Fitting a minibinder to a Streptomyces SH3 domain

The site on this SH3 domain-containing protein from Streptomyces poses a mixed chemical problem. A binder must satisfy the backbone of an exposed strand, cover aliphatic and aromatic side chains, and accommodate nearby positive charges, all with one fold.

Target sequence: MSVDRVEKVESTESTESTESSESAGTAAAVTTVAIDYYPVAPGVRLNVRSGPGTGYSVVKVLAEGVQVPIFCQTPGTSVSGPYGTSNIWDNIGGGQFVSDAYVHTGSDGYVASRCA

Starting binder, 93 residues: SSQIVPPESLKQLKKDYEDLLKEIPDDEKFRKAYRELDKALKEGGGELPLEEAQKFYSARVDAETKVLEKQGKAPSASGKGPPADDAAAKKNS

Backbone model:
């Protein structure tokens, strides 16, 4: 009365738990952000603001030539400066923003990722 | 996705800290920031998450300002005249 149930079909097909999604191919991408410095334009004192616009509070003032990092850039108040009219604002870290119109990046456009 | 600052940038940042500390060696806040940076780089294998790195770059800007002021090279950012971005910047004269 023993029933031989050899159900060990090759589990090869079980390997099509094709939900190979567990293969960690879904790991989040890591983006590398090189940080370069850019000088404040000569002949100006530049407001550092708490947000991307002239309506945000000034938190400090930078002198000409101070080297700032740019972590991300975002549109805000349009400002005219020695490098042209621009609505681009540079995040220089810690929630601090400066108008790109006064920063010598060598470009009229974005040189860093958009801010989130 | 996460963003990181790569080793080349952070090596330069650490060098900048060391150079600035030669000029303001008694600045306790900046010395503490340097020790924290050095520790973070060792723990992170020479990389840092972008969010974490921002405070170290901000401290570098602040230290540069102090060094320029100490050397008498900072413009007195005495609040004379309107800063840029509030008024049309003066054309460079």
């Amino acid at each position: 009365m023993s029933v031989d149930r050899v159900e060990k079909v090759e589990s090869t097909e079980s390997t099509e738990s094709t939900e190979s999604s567990e293969s960690a191919g879904t790991a989040a991408a890591v983006t590398t952000v090189a940080i370069d410095y850019y000088p404040v334009a000569p002949g100006v004192r530049l407001n550092v603001r708490s947000g991307p616009g002239t309506g945000y509070s000034v938190v400090k003032v930078l002198a000409e030539g101070v080297q700032v990092p740019i972590f991300c850039q975002t549109p805000g108040t349009s400002v005219s400066g020695p490098y042209g009219t621009s609505n681009i604002w540079d995040n220089i870290g810690g929630g601090q923003f400066v108008s790109d119109a006064y920063v010598h990046t060598g470009s009229d456009g974005y040189v860093a990722s958009r801010c989130a | 996705s996460s963003q990181i600052v790569p080793p080349e940038s952070l090596k330069q940042l650490k060098k900048d800290y060391e150079d600035l500390l030669k000029e303001i060696p008694d600045d306790e806040k900046f010395r503490k920031a340097y020790r924290e940076l050095d520790k973070a780089l060792k723990e992170g294998g020479g990389e840092l998450p972008l969010e974490e790195a921002q405070k170290f770059y901000s401290a570098r800007v602040d230290a540069e300002t102090k060094v320029l002021e100490k050397q008498g090279k900072a413009p007195s950012a005495s609040g004379k005249g309107p800063p840029a971005d509030d008024a049309a910047a003066k054309k460079n004269s």

Every structure and every effect on binding described here comes from computation, with none measured.

The binder's first strand pairs with the target around Thr31 and Val33. Its third helix crosses target Ile35, Tyr37, Pro69 and Phe71, and a late loop reaches target Arg45, Asn47 and Arg49. Each candidate is compared with the parent sequence, the best design so far. Mutated residues always belong to the binder.

Q: Glu64 rests against target Val66, and the backbone of Lys80 hydrogen-bonds to target Arg45. Is Glu64 to Trp, with Lys80 to Glu, deleterious to binding?

A: Yes, it is predicted to be. Trp64 reaches target Gly65, Val66 and Gln67, and Glu80 keeps the backbone bond. However, binder Asp85 loses target Thr54 and binder Asp86 loses its bond to target Asn47, which may outweigh the gains.

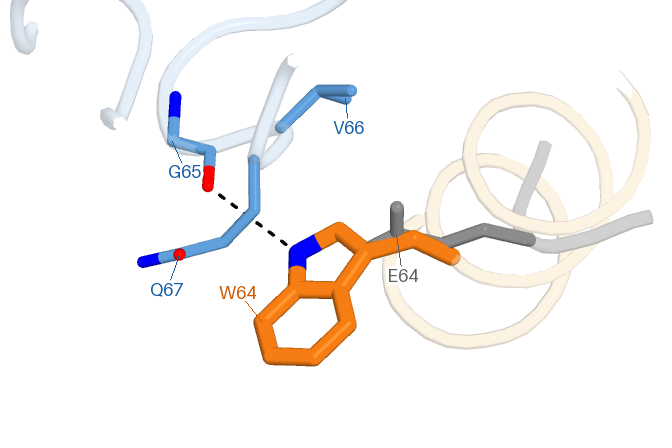
Glu64 to Trp beside target Gly65, Val66 and Gln67, with the old side chain gray, the new one orange and the target's residues blue. Dashes in these pictures mark polar contacts in a single prediction; a bond that most other predictions lack is treated as absent in the text.

Q: Val61 grazes target Lys60, Leu62 and their neighbors, Ala87 has no steady contact, and Ala88 brushes target Tyr102. Do Val61 to Arg, Ala87 to Gly and Ala88 to Ser reduce affinity?

A: Yes, predicted affinity falls sharply, and the binder cannot be placed with confidence. A long cation near target Lys60 is a plausible but unproven cause.

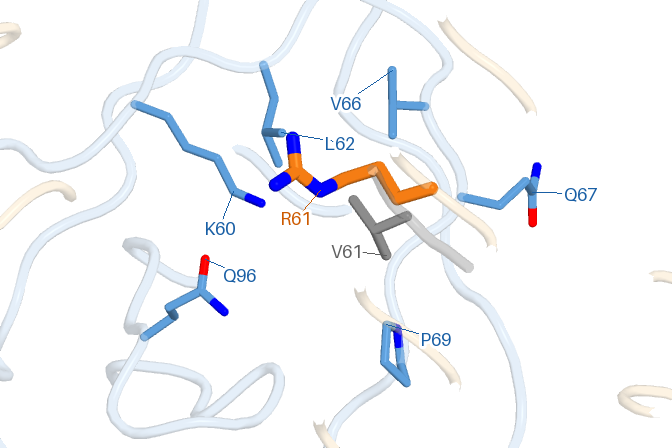
Val61 to Arg, laid onto the earlier pose, near target Lys60, Leu62, Val66 and Pro69.

Q: Glu64 lies on target Val66, Val67 makes no lasting contact, and Gly79 skims target Arg45. Would Glu64 to Gln, Val67 to Ile and Gly79 to Ala be a step backward?

A: No, they are a predicted step forward, and all three enter the parent sequence. Gln64 keeps target Val66, packs against target Gln67 and hydrogen-bonds to its backbone. An amide can donate a bond where a carboxylate cannot, which may explain the gain, though the mutations are not separated. Ile67 and Ala79 add little contact.

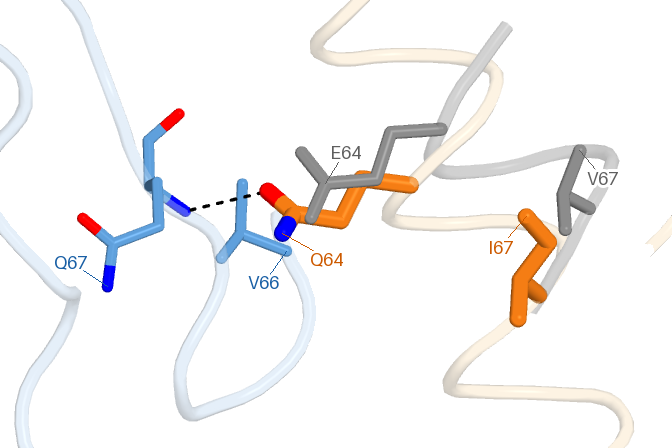
Glu64 to Gln and Val67 to Ile, with target Val66 and Gln67.

Q: Arg60 packs against target Tyr37 and hydrogen-bonds to both it and the target Gln67 backbone, while Ala77 has no steady partner. Is binding lost with Arg60 to Lys and Ala77 to Asp?

A: Yes, modelled binding declines. Lys60 holds Tyr37 but drops Gln67, and binder Asp16 loses its bond to Tyr37. Arginine's broad, branched tip probably bridges partners that a single amine cannot.

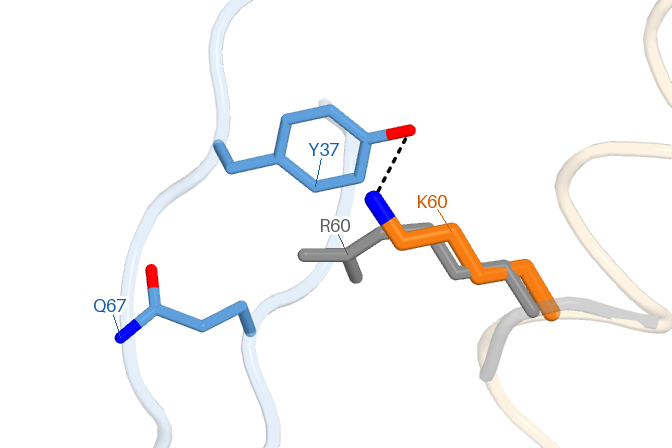
Arg60 to Lys, with target Tyr37 and Gln67.

Q: Ser1 brushes target Ala29, and Asp16 hydrogen-bonds to target Tyr37. With Ser1 to Asn and Asp16 to Glu, does the candidate bind less or more avidly than the parent sequence?

A: Less avidly, by prediction. Glu16 keeps the bond and adds packing, while binder Pro6 slips off target Ala34. These small changes do not clearly explain the decline.

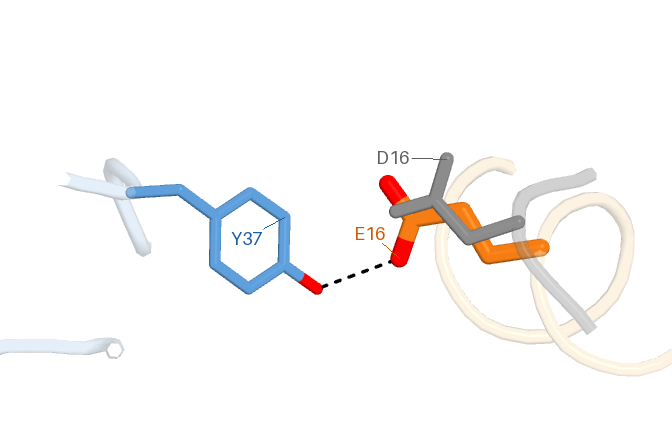
Asp16 to Glu beside target Tyr37.

Q: Tyr57 covers target Ile35, Tyr37, Pro69 and Phe71. Ala84 nestles against target Val44, Leu46 and Tyr102, and Ala87 lacks a partner. Are Tyr57 to Phe, Ala84 to Tyr and Ala87 to Val deleterious?

A: Yes, in the model. Phe57 keeps the same partners, but Tyr84 loses Leu46, and binder Asp16 and Arg60 both lose their bonds to Tyr37. The missing hydroxyl or the added loop bulk could be responsible.

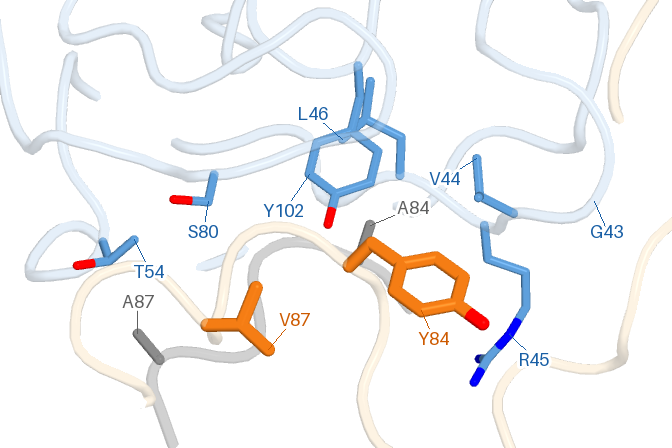
Ala84 to Tyr and Ala87 to Val, near target Val44, Arg45, Leu46 and Tyr102.

Q: Leu13 grazes target Tyr37, Gln64 engages target Val66 and Gln67, and Leu68 sits on target Ala63 and Val66. Do Leu13 to Phe, Gln64 to Tyr and Leu68 to Phe reduce affinity?

A: Yes, computed affinity drops steeply. Both phenylalanines keep the old contacts, but Tyr64 has no steady one. Binder Val5 and Ser9 release target Ile35, and binder Asp16 loses its Tyr37 bond, suggesting that the rings disturb the helices' seating.

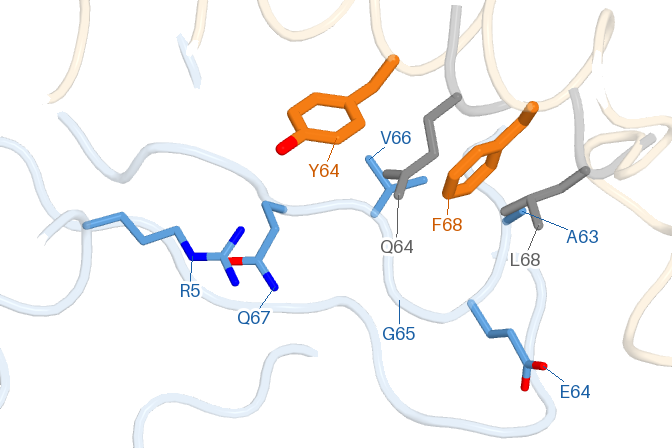
Leu68 to Phe and Gln64 to Tyr, near target Ala63, Val66 and Gln67.

Q: Thr65 skims target Val61 to Ala63 and Val66, and Ala77 has no regular contact. Ala84, besides its packing, bonds through its backbone to target Arg45 and Asn47. Would Thr65 to Tyr, Ala77 to Tyr and Ala84 to Tyr be a step backward?

A: Yes, predicted binding worsens greatly. The binder shifts, Tyr65 and Tyr77 only brush target Val61, and Tyr84 retains just the Asn47 bond. Binder Asp85 also loses Asn47. The combined bulk may not fit the original pose.

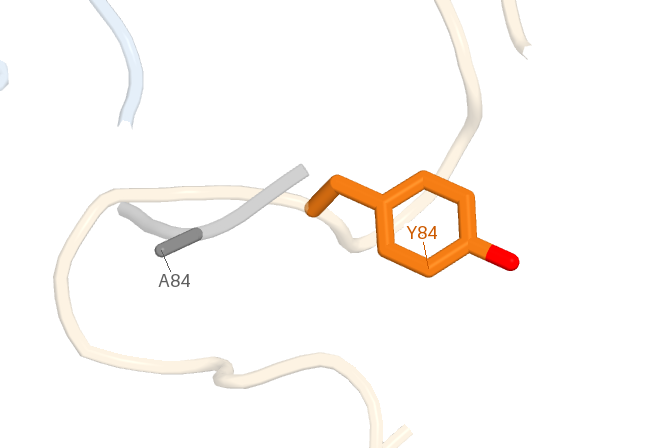
Ala84 to Tyr, with the old binder laid onto the new pose and no target residue close enough to draw.

Q: Ser2 makes backbone bonds with target Ala29 and Thr31, Ala63 has no stable contact, and Pro83 touches target Arg45, Asn47 and Val61. Is binding lost with Ser2 to Leu, Ala63 to Met and Pro83 to Ala?

A: No, predicted binding is roughly preserved, and the parent sequence stays. Leu2 keeps Thr31, Ala83 keeps Arg45, and Met63 finds no partner. The lost contacts appear peripheral.

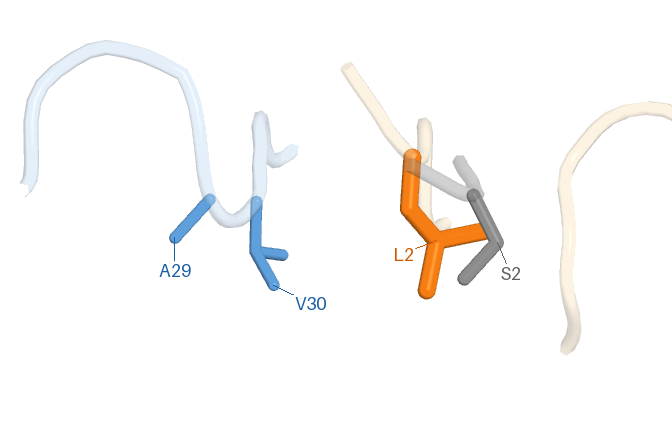
Ser2 to Leu beside target Ala29 and Val30.

Q: Ser1 skims target Ala29, Ile4 packs on target Val30 and Thr32, and Ser9 bonds to the target Ile35 backbone. Do Ser1 to Gly, Ile4 to Ala and Ser9 to His make binding less or more avid?

A: Less avid, the model predicts. Ala4 keeps its backbone pairing but loses the side-chain packing. His9 keeps its bond and gains packing on target Ala34 and Ile35, so the stripped position 4 is a reasonable suspect.

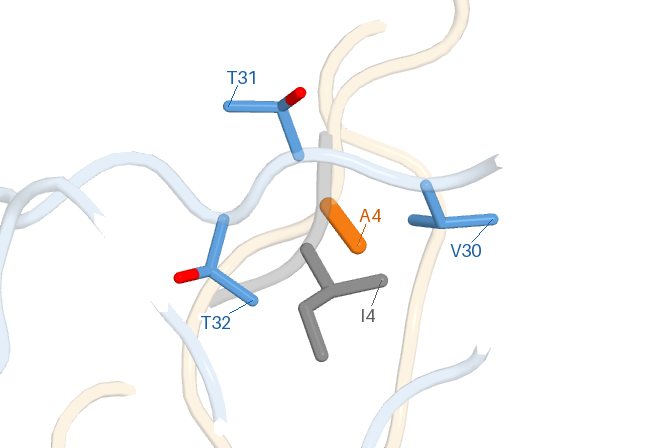
Ile4 to Ala, with target Val30, Thr31 and Thr32.

Q: Ser1 lies near target Ala29, Asp16 bonds to target Tyr37, and Tyr57 spans the patch from target Ile35 to Phe71. Are Ser1 to Trp, Asp16 to Met and Tyr57 to Val deleterious?

A: Yes, computed binding suffers. Val57 reaches only target Pro69, Met16 packs on Tyr37 without bonding, and binder Arg60 loses its Tyr37 bond too. Valine is probably too short to cover this patch, although the polar losses may also count.

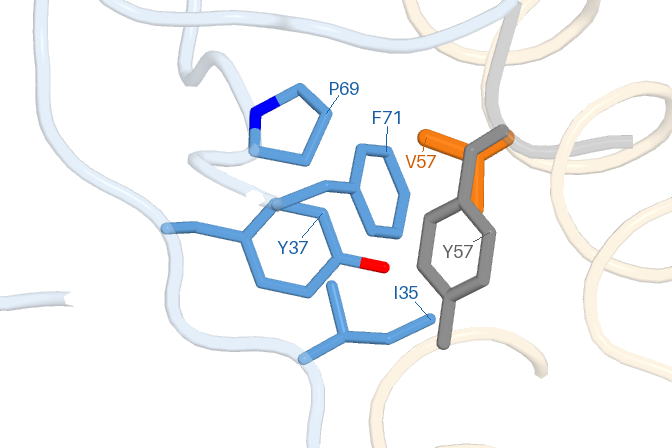
Tyr57 to Val, with target Ile35, Tyr37, Pro69 and Phe71.

Q: Arg60 and Gln64 both bond to the target Gln67 backbone, and Arg60 also holds target Tyr37. Do Arg60 to His and Gln64 to Arg reduce affinity?

A: Yes, expected affinity is lower. His60 merely packs on Tyr37 and Arg64 on target Val66. Both Gln67 bonds vanish, as does the bond from binder Asp16 to Tyr37. Being able to donate a hydrogen bond seems insufficient without suitable reach and geometry.

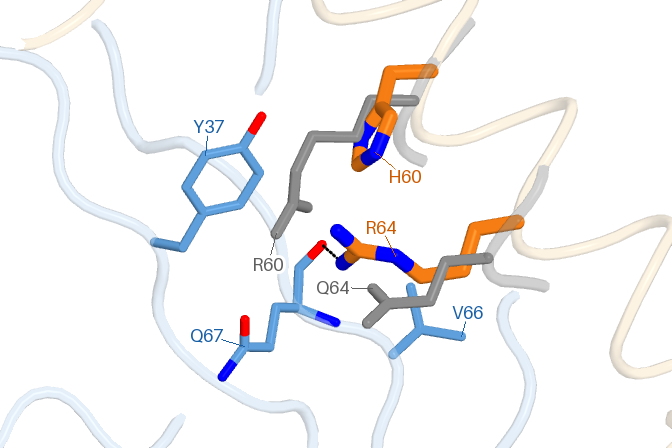
Gln64 to Arg and Arg60 to His, with target Tyr37, Val66 and Gln67.

Q: Val61 now leans on target Leu62, and Ser78 has no consistent contact. Would Val61 to Ile and Ser78 to Asp be a step backward?

A: No, the prediction is more like standing still, and neither is kept. Ile61 packs on target Pro69 instead, apparently an even trade of hydrophobic partners, and Asp78 stays unengaged.

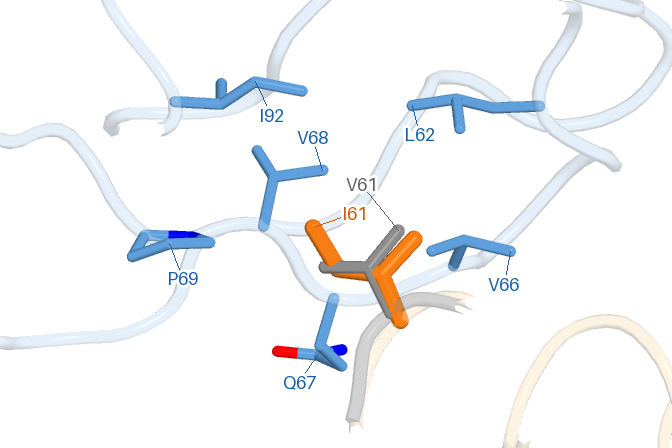
Val61 to Ile, near target Leu62, Val66 and Pro69.

Q: Ser2 pairs with target Ala29 and Thr31, Ala79 grazes target Gly43 and Arg45, and Ala84 sits against target Val44, Leu46 and Tyr102. Is binding lost with Ser2 to Thr, Ala79 to Asn and Ala84 to Trp?

A: No, modelled binding is about the same, so the parent sequence stands. Thr2 keeps Thr31, but the pose shifts and Trp84 only brushes target Arg49 and Thr54. Binder Asp85 loses its Arg49 salt bridge, while binder Asp86 gains a backbone bond to Tyr102. The loop may have more than one workable arrangement.

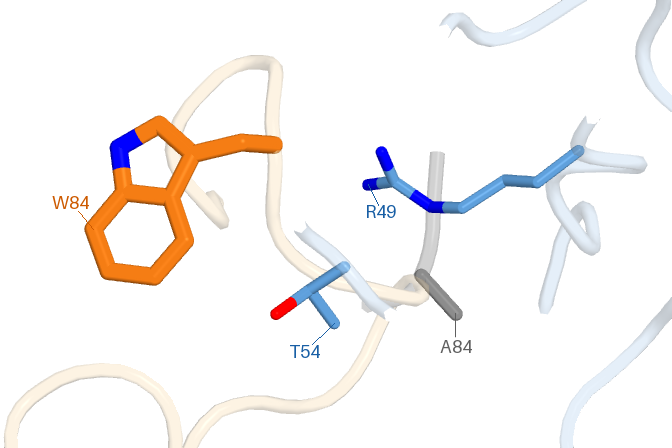
Ala84 to Trp near target Arg49 and Thr54, with the old binder laid onto the new pose.

Q: Pro6 packs on target Thr32, Val33 and Ala34, and Ser58 hydrogen-bonds to target Lys60. With Pro6 to Ser and Ser58 to Asp, is binding less or more avid?

A: More avid, by prediction, and both join the parent sequence. Ser6 makes a backbone bond with Val33, plausibly using the amide hydrogen that proline lacks. Asp58 forms a salt bridge with Lys60 and a hydrogen bond to target Gln96. Either mutation could supply the gain.

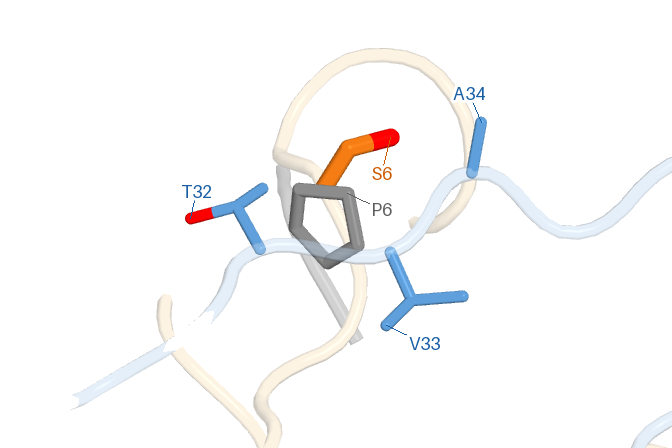
Pro6 to Ser, with target Thr32, Val33 and Ala34.

Q: Ile4 lies on target Val30 and Thr32, and Ala79 now has no steady contact. Are Ile4 to Thr and Ala79 to Gly deleterious?

A: No, they are predicted to be neutral and are not retained. Thr4 keeps the strand pairing and Val30. Unlike alanine, threonine is branched and suits a strand, which may be enough here.

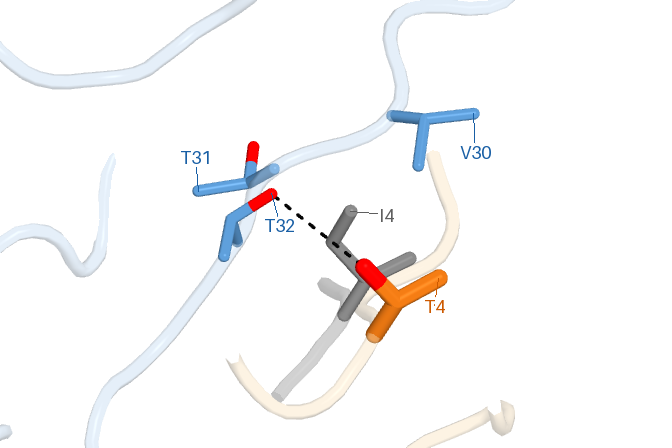
Ile4 to Thr, with target Val30, Thr31 and Thr32.

Q: Leu13 skims target Tyr37, while Gln54 packs on target Phe71 and Gly93 and bonds to the target Gly94 backbone. Do Leu13 to Gln and Gln54 to Gly reduce affinity?

A: Yes, predicted affinity falls a long way. Gly54 hardly reaches Phe71. Gln13 bonds to Tyr37, but binder Asp16 lets go of it, and binder Arg60 loses target Gln67. Glycine removes packing and may loosen the helix, though the polar residue at 13 could share the blame.

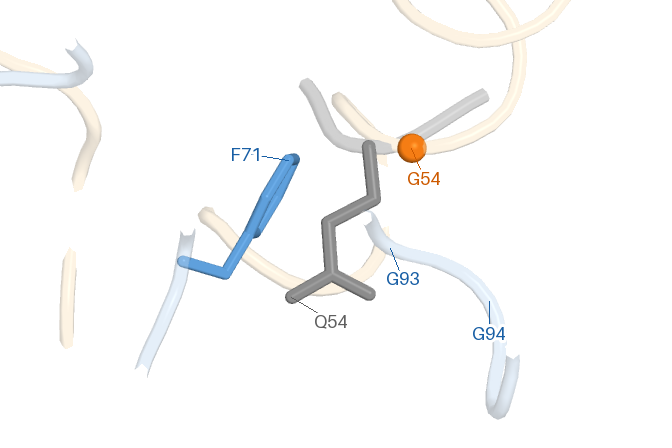
Gln54 to Gly, with target Phe71, Gly93 and Gly94.

Q: Asp86 hydrogen-bonds to target Asn47 and forms a salt bridge with target Arg49, while Ala89 has no lasting contact. Would Asp86 to Glu and Ala89 to Gly be a step backward?

A: No, computed binding holds about level, and the parent sequence is unchanged. Glu86 only grazes those partners. Binder Asp85 still engages both, which may make the second acid dispensable.

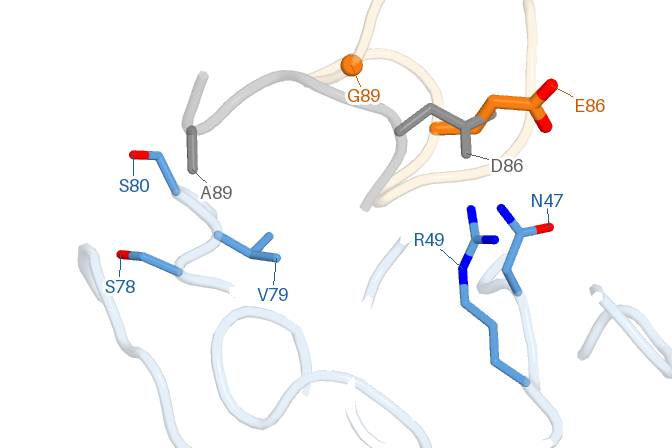
Asp86 to Glu and Ala89 to Gly, near target Asn47, Arg49 and Val79.

Q: Glu51 has no steady partner, and Gln54 meets target Phe71, Gly93 and Gly94. Is binding lost with Glu51 to Lys and Gln54 to Met?

A: No, it is predicted to be preserved, and neither is adopted. Lys51 stays free, and Met54 keeps the packing without the Gly94 bond. Filling this space appears to matter more than bonding.

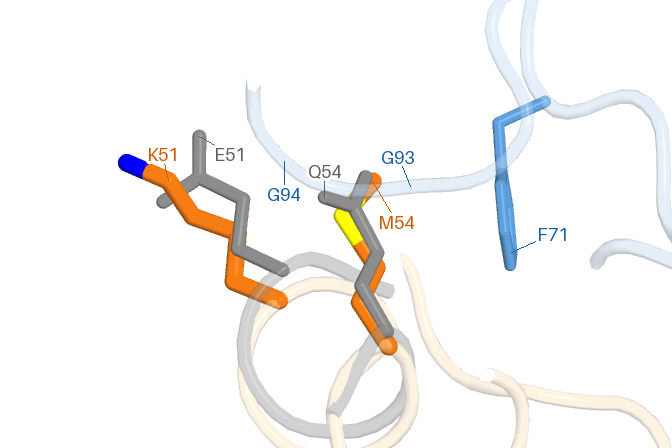
Gln54 to Met and Glu51 to Lys, near target Phe71, Gly93 and Gly94.

The best design overall carries Pro6 to Ser, Ser58 to Asp, Glu64 to Gln, Val67 to Ile and Gly79 to Ala. It is predicted to bind better than the start, with a confidently modelled interface.

Final sequence: SSQIVSPESLKQLKKDYEDLLKEIPDDEKFRKAYRELDKALKEGGGELPLEEAQKFYDARVDAQTKILEKQGKAPSASAKGPPADDAAAKKNS

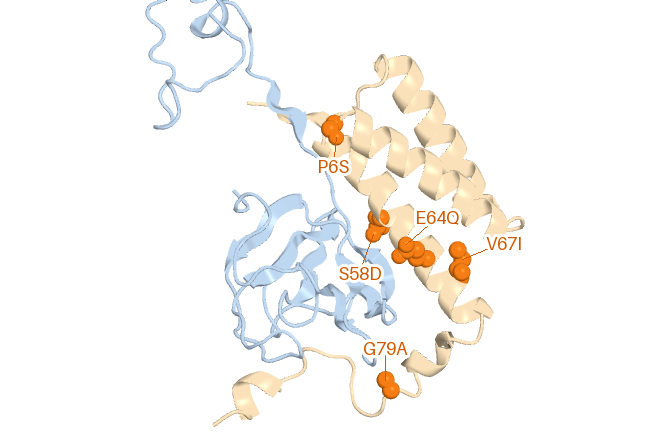
The final complex, with the target pale blue, the binder pale orange and side chains that differ from the start as orange spheres.

For this target, the predictions favor a binder strand paired with target Thr31 and Val33, with a branched side chain at binder position 4 and a free backbone amide at 6. Over target Ile35, Tyr37, Pro69 and Phe71, they favor binder Tyr57 and a long side chain, Gln or Met, at 54. Around that patch they favor binder Asp16 and Arg60 bonding to target Tyr37, Arg60 and Gln64 reaching the target Gln67 backbone, and binder Asp58 and Asp62 facing target Lys60. The loop is more forgiving, but the best model has binder Ala84 against target Leu46 and Tyr102, and binder Asp85 at target Asn47 and Arg49.

Because mutations come in groups, the cautions are inferences. The predictions argue against small residues at binder positions 4, 54 and 57, arginine at 61, aromatics or arginine at 64, several new rings at once, and changes that break the hydrogen bonds around target Tyr37.